# Designing against a basic, Phe-centred patch on a RelE/ParE-family toxin

The target was a type II toxin-antitoxin system toxin of the RelE/ParE family, from Bacteroidota. In nature, toxins of this family are held in check by a partner antitoxin protein. The binder was a helical minibinder of 85 residues.

Target sequence: MVEINWTKQAVKDIDNIAEFIAKDSEHYAQIQVQRLLLSVKPLERFPKRGKVVPEKQDPSIREVLVGSYRVIYRIVSKTRIDVPFITANDYLKTALPSKQNNHFFFGWVS

Starting binder sequence: PTFEEIYAILERLKEQVRNNELKYDPMVNALEPLDEVELPEDKLQLANRLYEVADAYVDGKASKEEVLAALDRLEAGLREFEAAQ

The site posed a mixed chemical problem. Target residues Arg45, Lys48, Arg49, Lys51 and Arg62 crowd it with positive charge, while Pro42, Phe46, Pro47, Val52 and Leu65 offer greasy surface between them. Much of it is loop, so backbone groups are exposed as well. A binder has to answer charge, cover an aromatic ring and satisfy the backbone, all within one small footprint.

The starting binder met this with helices 2 and 3 and the loop between them. Each variant below was built on the best design so far, the incumbent, and compared with it. Structures and outcomes alike are computed: they are in silico predictions of binding, taken from a model's own view of the interface, and nothing was measured.

## 1. V28W and D35W

Introducing V28W and D35W together was predicted to give far looser binding, so the starting design remained the incumbent. Both positions lie on helix 2 of the binder. Val28 had packed against target Arg49. Asp35 had formed a salt bridge with the same arginine, and its backbone had hydrogen-bonded to target Arg45. With two tryptophans in place, the model found no pose it could trust. One likely factor is that Trp35 carries no charge to pair with Arg49, though the two replacements were never separated.

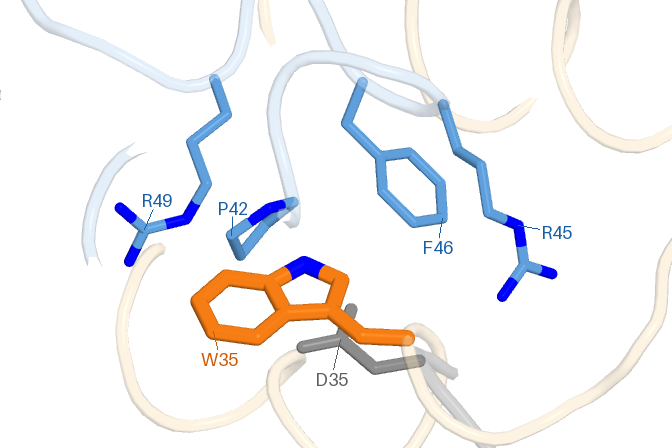
Close-up of D35W with target residues Pro42, Arg45, Phe46 and Arg49; the old side chain is gray, the new one orange and the target blue. Dashes in these pictures mark polar contacts in a single prediction; the text counts only contacts that most of the models share.

## 2. N48F and K61L

N48F with K61L: a much worse binder, by prediction, and neither replacement was kept. Asn48, on helix 3, had used its side chain to hydrogen-bond to the backbone of target Arg45 and Lys48, while packing on Phe46, Pro47 and Lys48. Lys61 had only grazed target Gln57. The variant yielded no dependable pose. Phenylalanine can pack but cannot replace the hydrogen bonds of an amide, which probably hurt here.

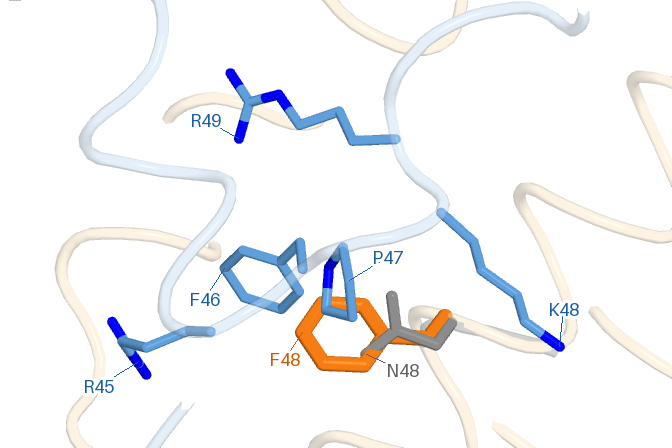
Close-up of N48F, laid onto the earlier design's pose, with target residues Arg45, Phe46, Pro47, Lys48 and Arg49.

## 3. L44D and D55N

Assessed with L44D and D55N, the binder was predicted to outperform the incumbent by a wide margin. Both replacements were carried forward. On helix 3, Leu44 had packed on target Arg45 and Phe46; Asp44 kept that packing and added a salt bridge with Arg45. Asp55 had formed salt bridges with Lys51 and Arg62 and hydrogen-bonded to the backbone of Val52. Asn55 gave those up, bonding instead to the backbone of Gly50 while still packing on Lys51. Binder Asp59 also lost its salt bridge with Lys51. The new charge pair at Arg45 is a plausible source of the gain, but the contacts cannot divide the credit.

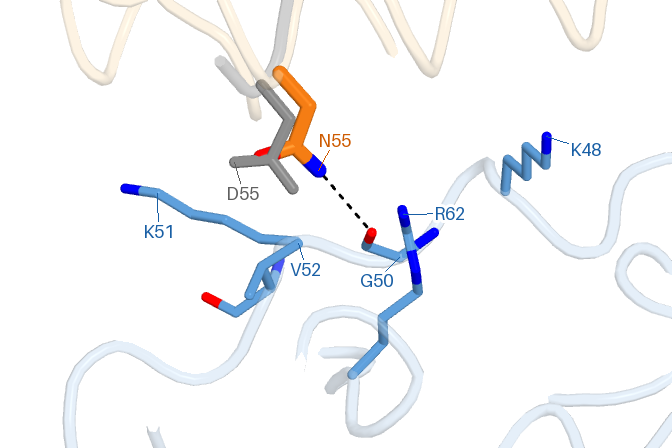
Close-up of D55N with target residues Lys48, Gly50, Lys51, Val52 and Arg62.

## 4. Q16A and E21K

When Q16A and E21K were introduced, the prediction was steady binding, about level with the incumbent, which stayed in place. Residue 16 sits on helix 1 and residue 21 in the loop after it. Neither had a lasting contact with the target before the change, and neither gained one. Even reversing the charge at position 21 made little predicted difference, presumably because the site was too far away to feel it.

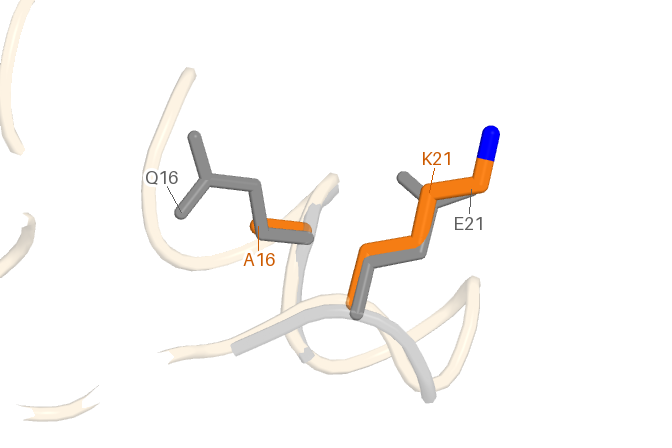
Close-up of Q16A and E21K, with no target residue close enough to be drawn.

## 5. L31M and N48V

L31M with N48V: a far worse binder in the model's estimate, and the incumbent stood. Leu31, on helix 2, had no steady contact with the target. Asn48 was still hydrogen-bonded to the backbone of Arg45 and Lys48 and packed on Phe46 and Pro47. No reliable pose emerged for the variant. Valine's side chain is purely hydrophobic, so the loss of those polar contacts is a reasonable suspect.

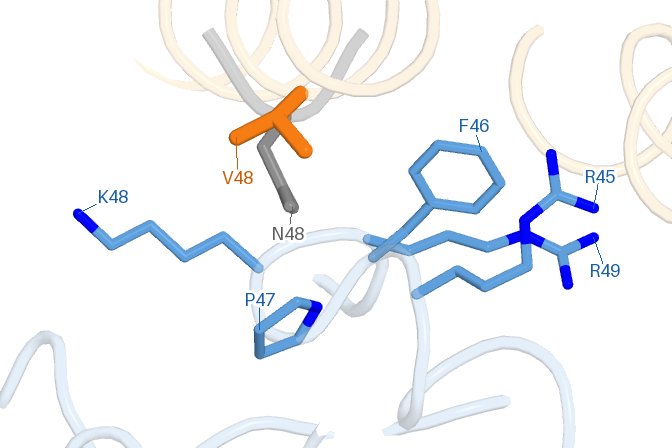
Close-up of N48V with target residues Arg45, Phe46, Pro47, Lys48 and Arg49.

## 6. Y24E and L39I

Assessed with Y24E and L39I, the binder was expected to fall far short of the incumbent, and both replacements were dropped. Tyr24, on helix 2, had hydrogen-bonded through its side chain to the backbone of target Arg49 and packed on Lys51. Glu24 kept only the packing on Lys51. At loop position 39, isoleucine grazed Arg45 just as leucine had. Binder Asn55 also lost its packing on Lys51. A negative charge beside a lysine sounds attractive, but it seems not to have made up for the lost aromatic ring.

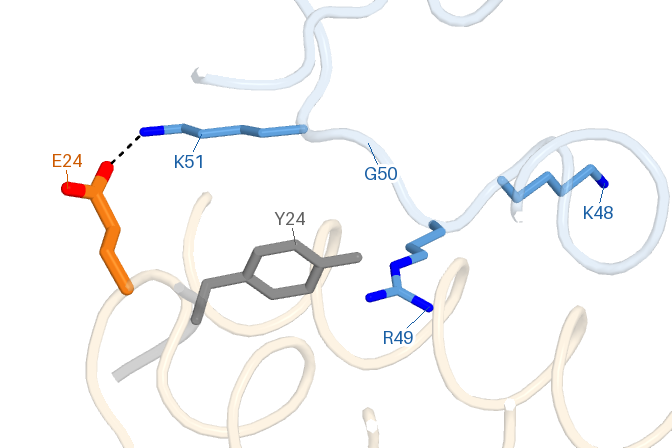
Close-up of Y24E with target residues Lys48, Arg49, Gly50 and Lys51.

## 7. N48T and Y51R

With N48T and Y51R introduced, much looser binding was predicted, and the incumbent was unchanged. Both residues face the target from helix 3. Asn48 had its two backbone hydrogen bonds and its packing on Phe46 and Pro47; Tyr51 had packed across Phe46, Lys48 and Arg49. The model could not place the variant with confidence. Arg51 brings positive charge towards Lys48 and Arg49, where repulsion is likely.

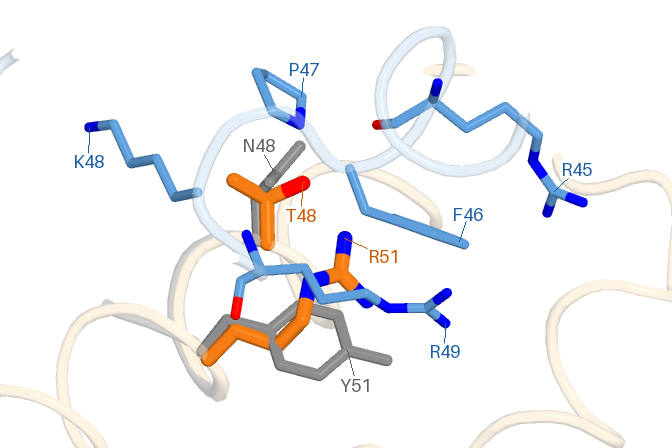
Close-up of N48T and Y51R, laid onto the earlier design's pose, with target residues Arg45, Phe46, Pro47, Lys48 and Arg49.

## 8. V37E and N48Y

V37E with N48Y: a far worse binder, as modelled, with nothing carried forward. Val37, in the loop between helices 2 and 3, had hydrogen-bonded to target Arg45 through its backbone. Asn48 had made its usual contacts with Arg45, Phe46, Pro47 and Lys48. Afterwards no pose was trustworthy. Tyrosine is much bulkier than asparagine, and crowding at position 48 may have contributed.

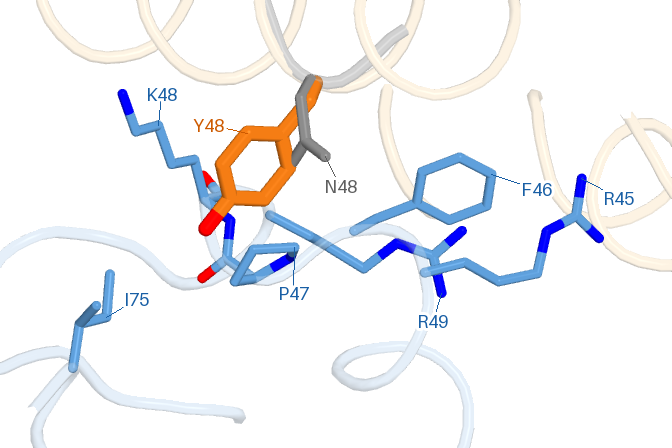
Close-up of N48Y, laid onto the earlier design's pose, with target residues including Arg45, Phe46, Pro47, Lys48, Arg49 and Ile75.

## 9. N48H and V58I

Assessed with N48H and V58I, the binder was predicted to trail the incumbent badly, so the earlier design was retained. Val58, further along helix 3, had only brushed target Lys51, and V58I was a modest change in size. Asn48 was the residue with established contacts. Histidine is polar too, yet the model gave no convincing pose, and the contacts alone do not explain why.

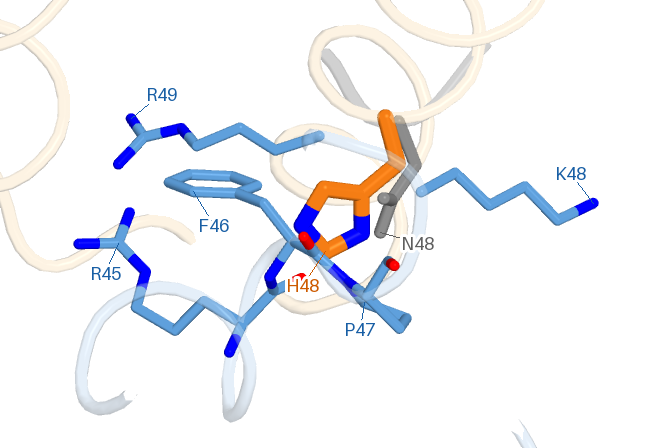
Close-up of N48H, laid onto the earlier design's pose, with target residues Arg45, Phe46, Pro47, Lys48 and Arg49.

## 10. L39M and D44S

Introducing L39M and D44S brought a prediction of far looser binding, and the incumbent held. Leu39 had merely skimmed target Arg45. Asp44 had packed on Arg45 and Phe46 and held a salt bridge with Arg45. The variant had no settled pose. Serine is polar but uncharged, so it could not keep that salt bridge, a likely part of the loss.

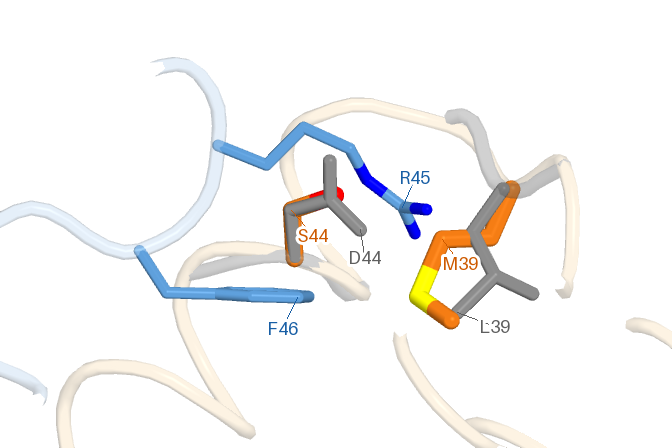
Close-up of D44S and L39M, laid onto the earlier design's pose, with target residues Arg45 and Phe46.

## 11. L31D and Y51F

L31D with Y51F: a much worse binder, according to the prediction, and both were set aside. Leu31 had no steady target contact, while Tyr51 had packed on Phe46, Lys48 and Arg49. Phe51 would keep the aromatic ring and lose only the hydroxyl, yet no confident placement resulted. The contacts do not show whether that hydroxyl or the new charge at position 31 was responsible.

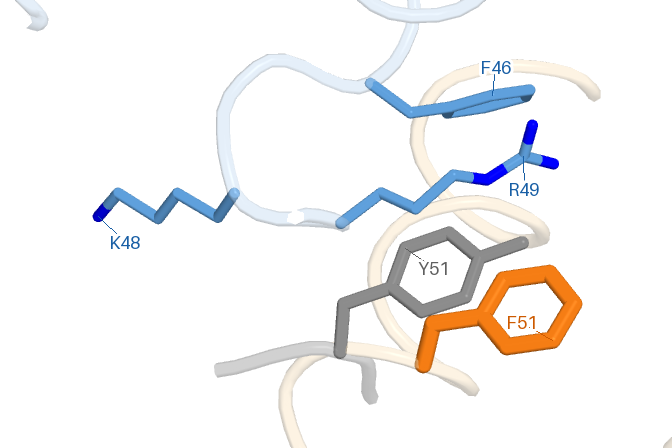
Close-up of Y51F, laid onto the earlier design's pose, with target residues Phe46, Lys48 and Arg49.

## 12. A47L and E52G

Assessed with A47L and E52G, the binder was predicted to do far worse than the incumbent, which remained the base. On helix 3, Ala47 had packed on target Phe46, and Glu52 had packed on Lys48 and formed a salt bridge with it. In the variant the whole pose shifted, and neither Leu47 nor Gly52 had a steady contact. Asp44 lost its packing on Arg45, and Asn48 its hydrogen bond to the Arg45 backbone. Glycine has no side chain with which to answer Lys48, which may have weakened the anchoring.

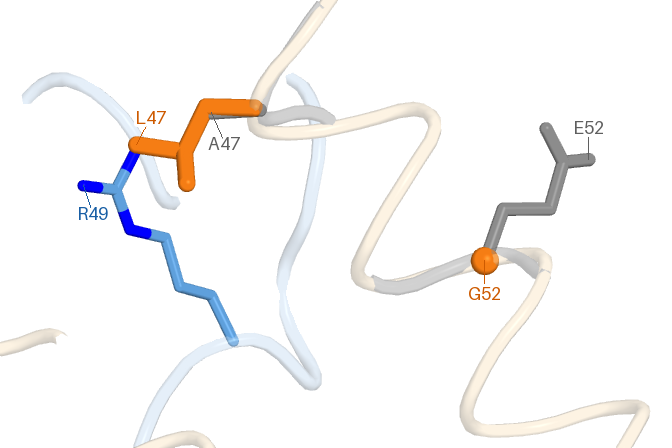
Close-up of E52G and A47L, with the old binder laid onto the new pose and target residue Arg49 drawn.

## 13. D35A and D44F

When D35A and D44F were introduced, far looser binding was predicted, and neither was adopted. Asp35 had packed on target Pro42 and formed a salt bridge with Arg49, with its backbone bonded to Arg45. Asp44 had its salt bridge with Arg45 and its packing on Arg45 and Phe46. The model reached no firm pose. Phe44 could not supply the negative charge that had paired with Arg45, which probably counted against it.

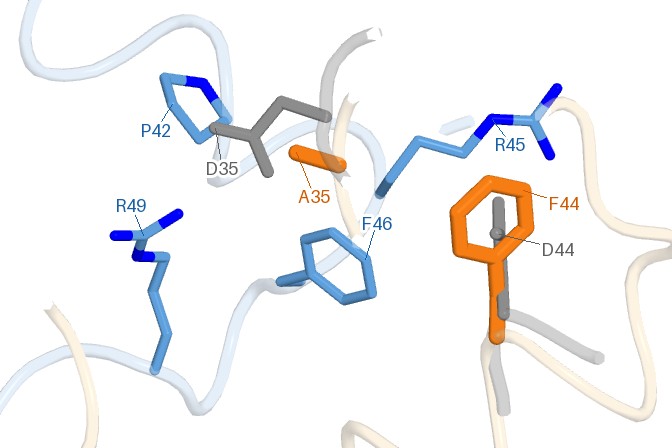
Close-up of D35A and D44F with target residues Pro42, Arg45, Phe46 and Arg49.

## 14. L34N and N48D

L34N with N48D: a far worse binder, by the model's reckoning, and the incumbent carried on. Leu34, on helix 2, had just touched target Arg45. Asp48 is close to Asn48 in size but swaps a neutral amide for a negative charge. No pose could be relied on. In so basic a site that charge might have been expected to help, and the contacts do not say why it did not.

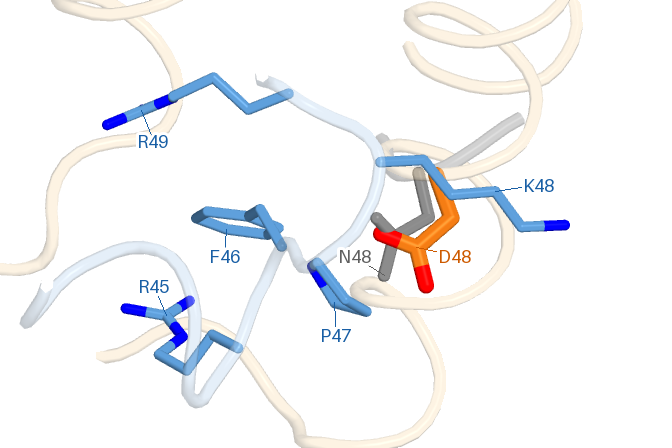
Close-up of N48D, laid onto the earlier design's pose, with target residues Arg45, Phe46, Pro47, Lys48 and Arg49.

## 15. D25R and A56K

Assessed with D25R and A56K, the binder was predicted to outperform the incumbent clearly, and both replacements were carried forward. Asp25, on helix 2, had barely met target Leu65; Arg25 packed on it. Position 56, on helix 3, had no steady contact as alanine or as lysine. Binder Asn55 also gained packing on Val52. Arginine's longer side chain probably helped it cover Leu65, though the share owed to A56K is unknown.

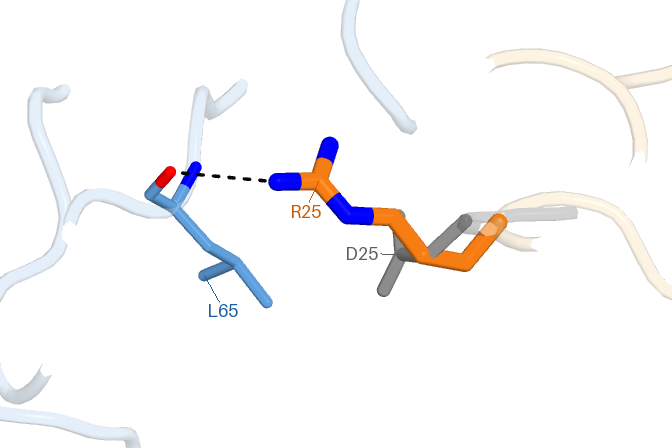
Close-up of D25R with target residue Leu65.

## 16. E52N and N55Q

Introducing E52N and N55Q led to a prediction of much looser binding, and the incumbent was kept. Asn52 still packed on target Lys48 and gained a hydrogen bond to Arg62, but the salt bridge with Lys48 was gone. Asn55 had hydrogen-bonded to the backbone of Gly50 and Val52 and packed on Lys51 and Val52; Gln55 kept only the packing on Val52. Binder Tyr24 also lost its packing on Arg49. Gln55 has the same amide on a longer side chain, so the extra length may have misplaced it.

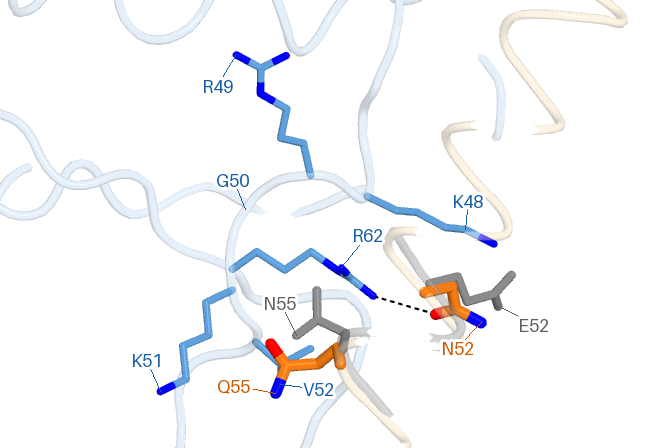
Close-up of N55Q and E52N with target residues Lys48, Arg49, Gly50, Lys51, Val52 and Arg62.

## 17. Y24F and D35L

Y24F with D35L: no real change in predicted binding, so the incumbent stayed. Phe24 lost the hydrogen bond to the Arg49 backbone but packed on target Arg49, Gly50 and Lys51. Leu35 lost the salt bridge with Arg49, kept its backbone bond to Arg45 and packed on Pro42 and Phe46. Elsewhere, Asn55 gained a hydrogen bond to Lys51 and Asp44 lost its packing on Arg45. The added hydrophobic contact may have offset the polar losses.

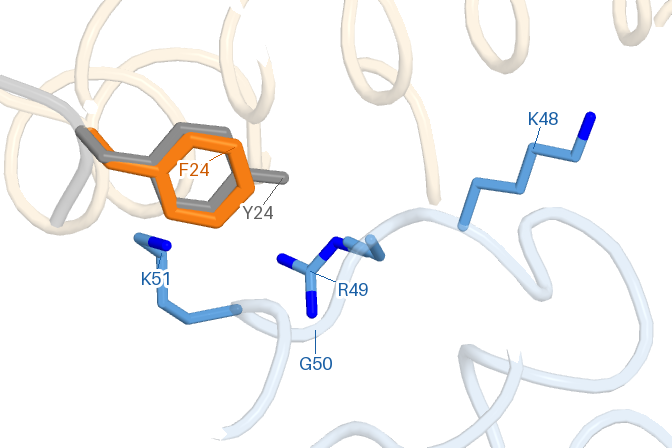
Close-up of Y24F with target residues Lys48, Arg49, Gly50 and Lys51.

## The best design

The best design overall was the one reached with D25R and A56K, which also carried L44D and D55N. It was predicted to be far better than the starting binder.

Final binder sequence: PTFEEIYAILERLKEQVRNNELKYRPMVNALEPLDEVELPEDKDQLANRLYEVANKYVDGKASKEEVLAALDRLEAGLREFEAAQ

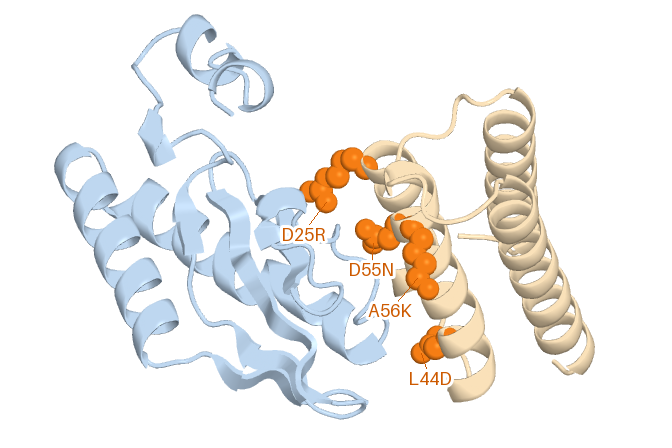
The whole final complex, target pale blue and binder pale orange, with the side chains that differ from the start as orange spheres.

## What this target wants from a binder

The predictions favor a binder whose helix 3 carries most of the interface, supported by helix 2 and the loop between them.

Position 48 gave the most consistent signal. Asparagine there bonds to the backbone of target Arg45 and Lys48 while packing on Phe46 and Pro47. Phe, Val, Thr, Tyr, His and Asp all fared far worse, though always alongside a second replacement. Being polar was evidently not enough, so the predictions favor leaving this asparagine alone.

Acids look best where they meet a basic partner: Asp44 with Arg45, and Glu52 with Lys48. Neutral replacements at both positions accompanied large predicted losses. More negative charge is not a general remedy, however, as Y24E and N48D suggest. At position 55, asparagine is favored over the longer glutamine, with the usual doubt about paired edits.

Position 24 seems to want an aromatic ring; tyrosine and phenylalanine came out level in the one comparison available, and glutamate did poorly. Tyr51 is best kept, since neither Arg nor Phe was tolerated in the combinations tried. Position 35 is less clear: leucine held level where tryptophan and alanine, in other pairings, did not. At position 25, a long side chain that reaches Leu65 is favored.

What to avoid, on these predictions, is disturbing the small, close-fitting residues of helix 3, or spending changes on positions such as 16 and 21 that never reach the target.